The nanobody covers a patch of exposed β-sheet on its target, a nuclear transport factor 2 family protein from Alphaproteobacteria, along with a helix on one side and the C-terminal tail on the other. Every structure and binding outcome here comes from computation, not experiment.

Target: MTDRNETTQLLEALEYRRVAALVAGDGAALDLLLHDGLVFSHTDGRVDDKPAYLARIRSGAVRYFDAVHVVRQVRVIADAAVVLAHLTMQAELADGLRQLNVVTLTVWAHAEGRWQMMAHQPTVVDVRPDDA

Starting nanobody: QVQLVESGGGLVQAGGSLRLSCTASGRNFEVLRMAWFRQAPGKEREFLATVNFITGTTYYMDSVKGRFTISRDKGKNTVYLQMDSLKPEDTAVYYCTAAVINGRLREYWGQGTQVTVSS

Numbering runs sequentially along each chain, not by an antibody scheme. At the start, the binder's CDR2 meets the target helix at E12, A13 and Y16, CDR1 lies across target V70, R72 and H86, and CDR3 reaches target V68, T88 and V127. Each mutant is made from the working design, meaning the best so far, and compared with it. Substitutions are always in the binder.

The first mutant combines N52F and E107I. In CDR2, N52 hydrogen-bonds to target E12, Y16 and the backbone of V71, while E107 in CDR3 rests against target V68. Predicted affinity falls sharply, and the starting design stays. The mutant has no reliable binding pose. Phenylalanine cannot make asparagine's side-chain hydrogen bonds, a likely cost, though E107I may contribute.

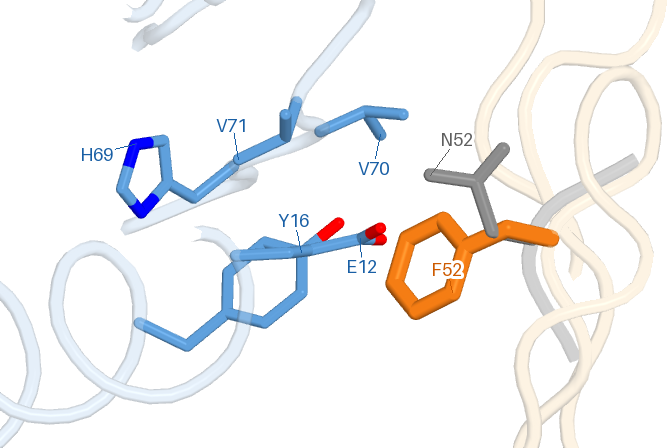
N52F near target E12, Y16 and V71, with the old side chain gray, the new one orange and target residues blue. Here and below, any dashes link polar atoms that lie close in one sampled model; only those that persist from model to model count as bonds in the text.

Next come L32K and N52Q. L32 in CDR1 sits against target V70 and H86, and N52 makes the hydrogen bonds just described. The result is a large fall in predicted affinity, with no dependable pose, so neither is kept. Lysine may put a charge where a nonpolar group fits, and glutamine, though still an amide, may be too long for the bonding geometry.

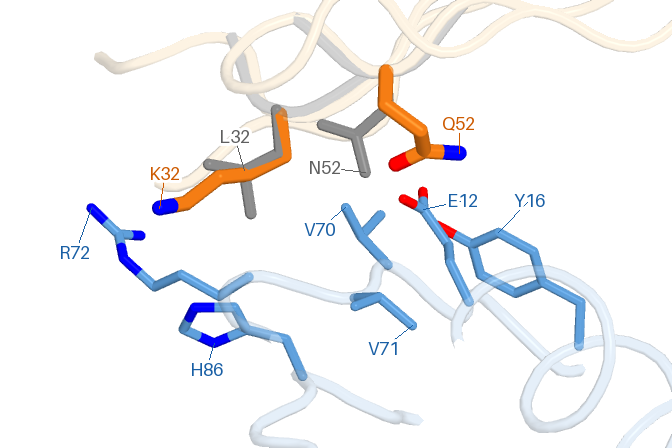
L32K and N52Q with target E12, Y16, V70 and H86.

N102R and G103R alter neighbors in CDR3. N102 has no consistent target contact, and G103 only grazes target V125 and V127. Predicted affinity rises, and both substitutions enter the working design. R103 now lies against V127, while R102 makes no lasting contact. Giving position 103 a side chain that reaches the tail plausibly helps, but the two arginines are not tested separately.

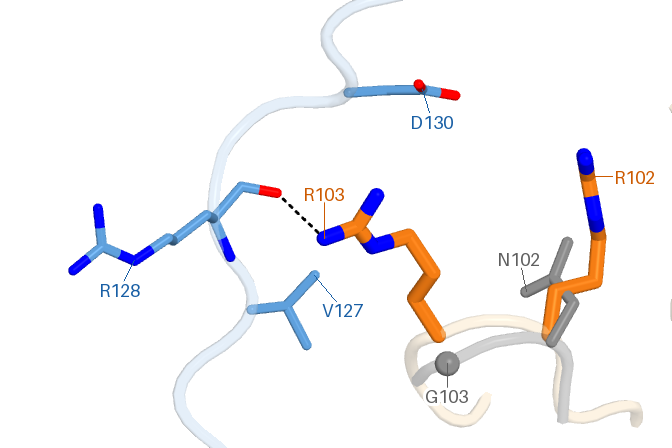
N102R and G103R beside target V127, R128 and D130.

L32W and R103Y put aromatic rings in place of the leucine on target V70 and H86 and the arginine on target V127. Predicted affinity drops steeply, and both are discarded. No trustworthy pose emerges. Tryptophan may be too large for the space on the sheet, or tyrosine a poor replacement for a flexible, positive side chain.

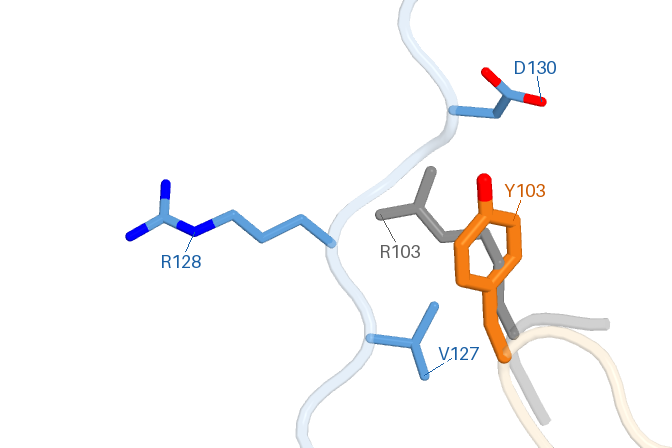
R103Y beside target V127, R128 and D130.

Another mutant pairs I54W, at a CDR2 residue touching target R72, with R103E, at the V127 contact. It falls far below the working design in predicted affinity and is dropped. With the pose uncertain, I can only suggest that the indole crowds R72 or that glutamate is unwelcome near the tail's aspartates.

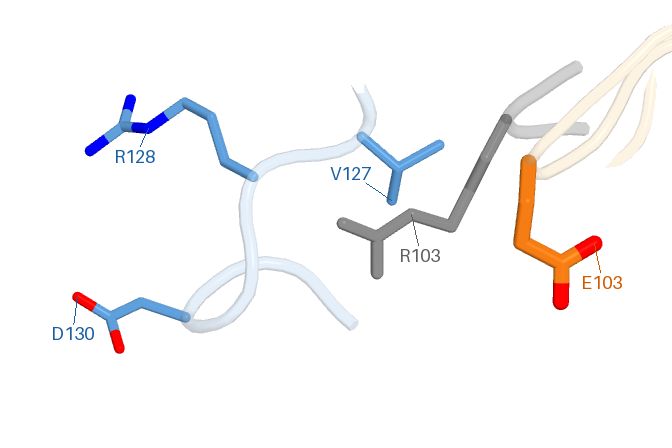
R103E with target V127, R128 and D130.

R103V and R104S shorten two CDR3 arginines that both lean on target V127. Predicted affinity falls heavily, so the arginines stay. The model cannot place this mutant with confidence. Shorter side chains may fail to reach the tail, and two positive charges also disappear.

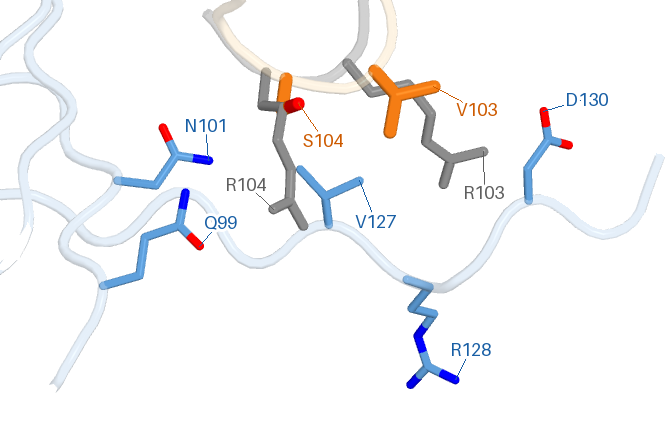
R103V and R104S near target N101, V127 and D130.

Further along CDR3 are L105K and E107W. L105 nestles against target V68 and H86, and E107 now only brushes V68. Here predicted affinity takes a large fall, and neither is retained. No convincing pose remains. Burying lysine's charge against the sheet would probably be costly, although tryptophan's bulk could also be responsible.

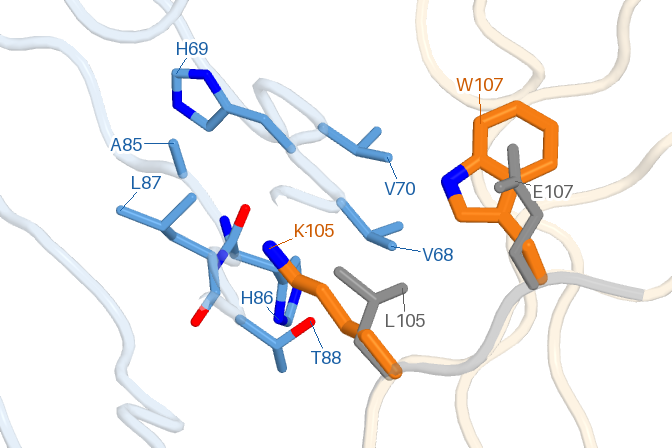
L105K and E107W with target V68, H86 and T88.

T57Y comes with Y108H. T57 in CDR2 touches and hydrogen-bonds to target E12, whereas Y108 in CDR3 has no regular contact. Predicted affinity rises sharply, and this becomes the working design. Y57 stretches along the target helix over Q9, E12, A13 and Y16, while H108 stays off the interface. Elsewhere, binder R106 gains a salt bridge to target D130, and binder R33 loses its hydrogen bond to the backbone of target H69. Broad coverage by the ring seems worth more than threonine's hydrogen bond, though both substitutions are in play.

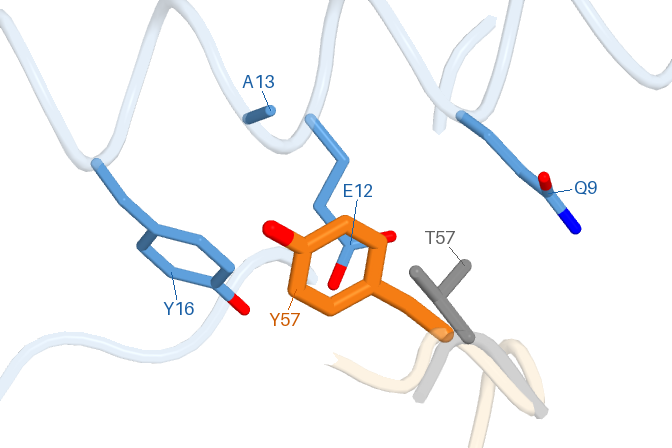
T57Y with target Q9, E12, A13 and Y16.

T55N and A99W follow. T55 in CDR2 contacts and hydrogen-bonds to target E12, and A99 in CDR3 lies just within reach of target V68 and V70. A steep fall in predicted affinity leaves the working design unchanged. The binder has no well-defined pose. There may be no room for tryptophan at 99, or asparagine may miss the bond that threonine makes.

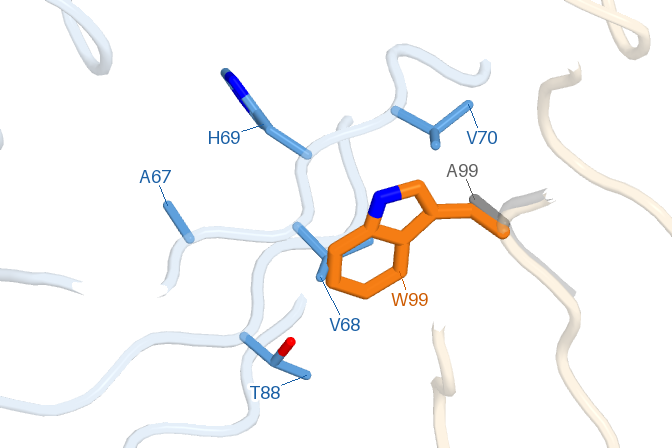
A99W near target V68, H69 and V70.

I54V trims the residue against target R72, and Y57T returns the helix-covering tyrosine to threonine. Predicted affinity falls a long way, and Y57 and I54 are kept. V54 still touches R72, T57 retreats to E12 and regains its hydrogen bond, and binder R33 bonds to the target H69 backbone again. Since H108 is still present, this points to tyrosine as the source of the earlier gain, with I54V as a caveat.

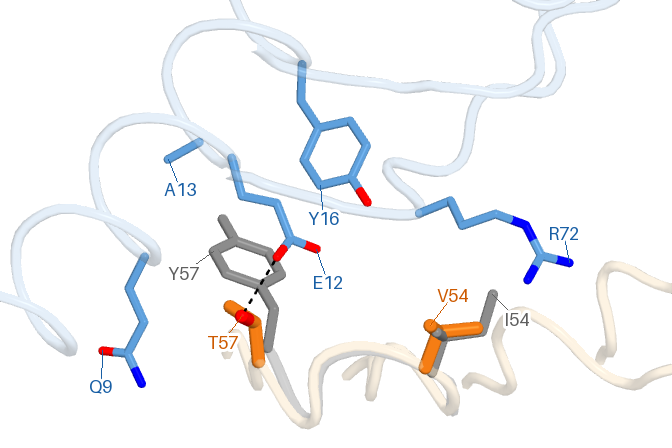
Y57T and I54V with target Q9, E12, A13, Y16 and R72.

The next pair is T58L and R104F. T58 in CDR2 has no stable target contact, and R104 rests on target V127. Up goes the predicted affinity, and both are carried forward. F104 spreads over target N101, V125 and V127, while L58 stays out of contact. Binder I54 loses its contact with target R72, and the R106 salt bridge to target D130 goes too. A nonpolar ring on two valines probably outweighs those losses, though an indirect effect of L58 cannot be excluded.

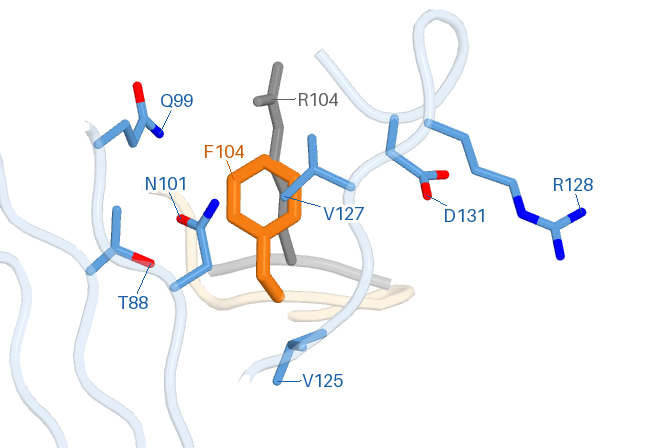
R104F with target N101, V125 and V127.

R33F replaces the CDR1 arginine lying on target V70, and F104Y adds a hydroxyl to the ring on target N101, V125 and V127. Predicted affinity is far lower, so both are rejected. No credible pose is found. The hydroxyl might lack a partner, or a rigid ring might not fit at 33.

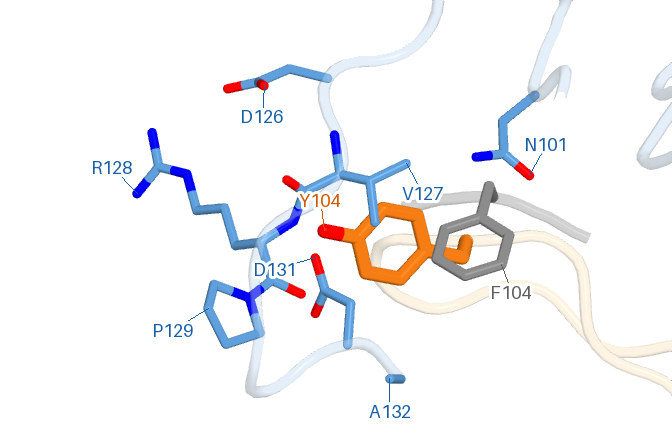
F104Y near target N101, V127 and D131.

E30W and R33M both change CDR1, where E30 forms a salt bridge with target R72 and R33 contacts target V70. The pair brings a large drop in predicted affinity and is set aside. The pose is unresolved. Losing the salt bridge is a reasonable explanation, but R33 may also supply more than packing.

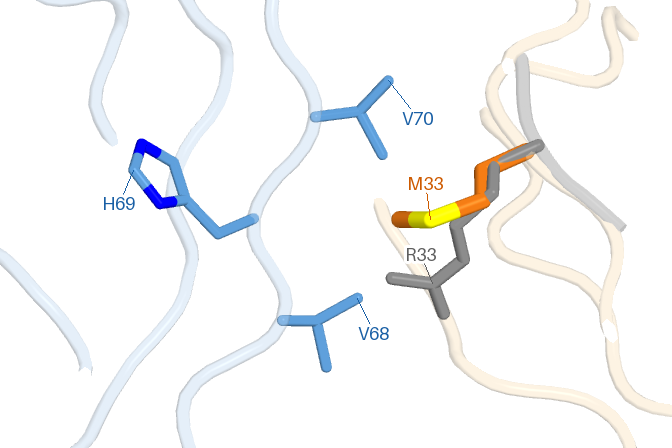
R33M beside target V68, H69 and V70.

R102K is combined with L105T. R102 just skims target D131. L105 by now covers target V68, H69, V70 and H86, and its backbone hydrogen-bonds to target T88. Predicted affinity falls markedly, and the working design stands. T105 keeps the backbone bond but packs against V68 alone, and K102 has no persistent contact. Binder E107 leaves V68, while binder I54 and T55 pick up target R72 and V71, respectively. Threonine seems too small and polar to cover the sheet as leucine does.

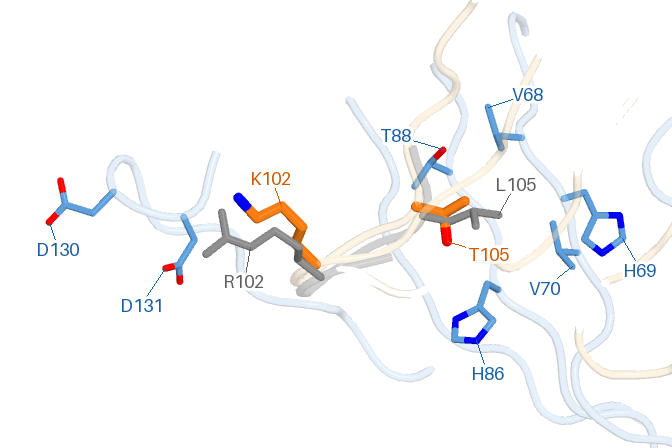
R102K and L105T with target V68, V70, H86, T88 and D131.

A99P and R102Q change residues with only glancing contacts, A99 to target V68 and V70 and R102 to target D131. Predicted affinity falls by a wide margin, no firm pose appears, and neither is adopted. Such light contacts do not explain the loss, but proline may distort CDR3.

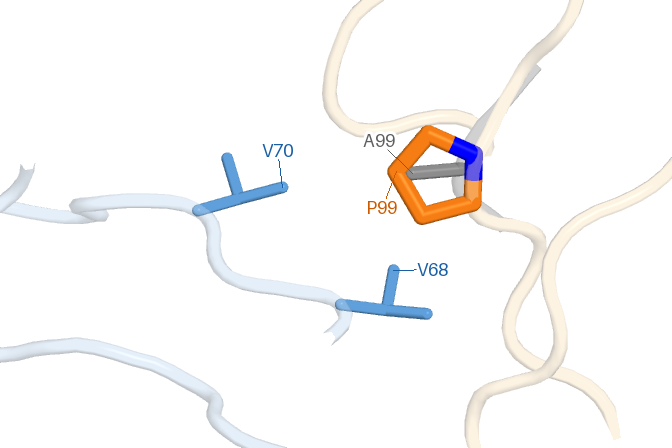
A99P near target V68 and V70.

L32P and Y57S replace the leucine on target V70 and H86 and the tyrosine along the target helix. Again predicted affinity falls sharply, and both are discarded. P32 touches only V70, and S57 only hydrogen-bonds to target E12. Binder R33 loses V70, although binder I54 regains target R72. Reduced coverage of both sheet and helix is the likely cause.

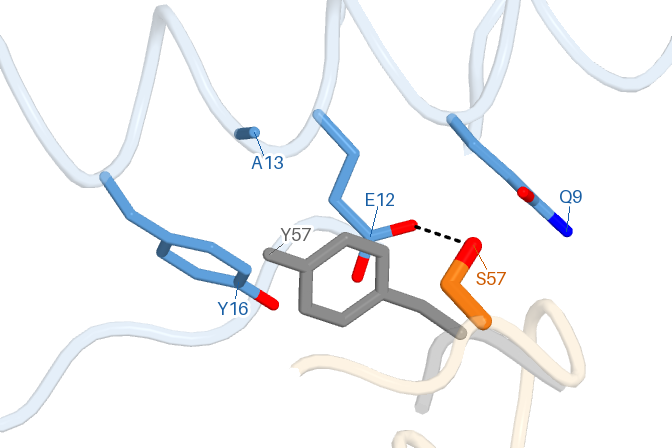
Y57S with target Q9, E12, A13 and Y16.

The best design overall carries T57Y, T58L, N102R, G103R, R104F and Y108H. Its predicted affinity is far above the starting nanobody's, and its interface is modelled with confidence.

Final nanobody: QVQLVESGGGLVQAGGSLRLSCTASGRNFEVLRMAWFRQAPGKEREFLATVNFITGYLYYMDSVKGRFTISRDKGKNTVYLQMDSLKPEDTAVYYCTAAVIRRFLREHWGQGTQVTVSS

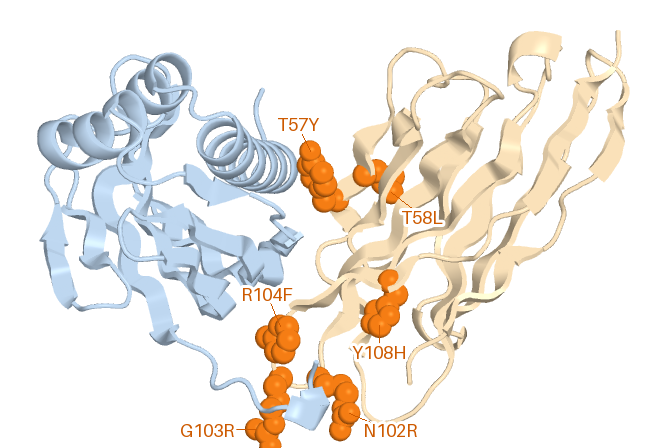
The whole final complex, with the target pale blue, the binder pale orange and side chains that differ from the start as orange spheres.

For this target, the predictions favor broad side-chain coverage around a few polar anchors. On the target helix, they favor an aromatic ring at binder position 57, with binder N52 bonding to target E12, Y16 and the V71 backbone, and binder T55 bonding to E12. On the sheet, they favor leucines at 32 and 105 over the target's V68, V70 and H86, with binder R33 on V70 and binder E30 paired with target R72. At the tail, they favor phenylalanine at 104 on target V125 and V127, and arginine at 103, which in the final model forms a salt bridge with target D131 despite lying near target R128.

The predictions disfavor a small hydroxyl side chain at 57, lysine or a change of size at 32 or 105, replacing N52 or R33, and tryptophan or proline at 99. Because every mutant carries two substitutions, these preferences are inferences, and the best supported is the tyrosine lying along the helix.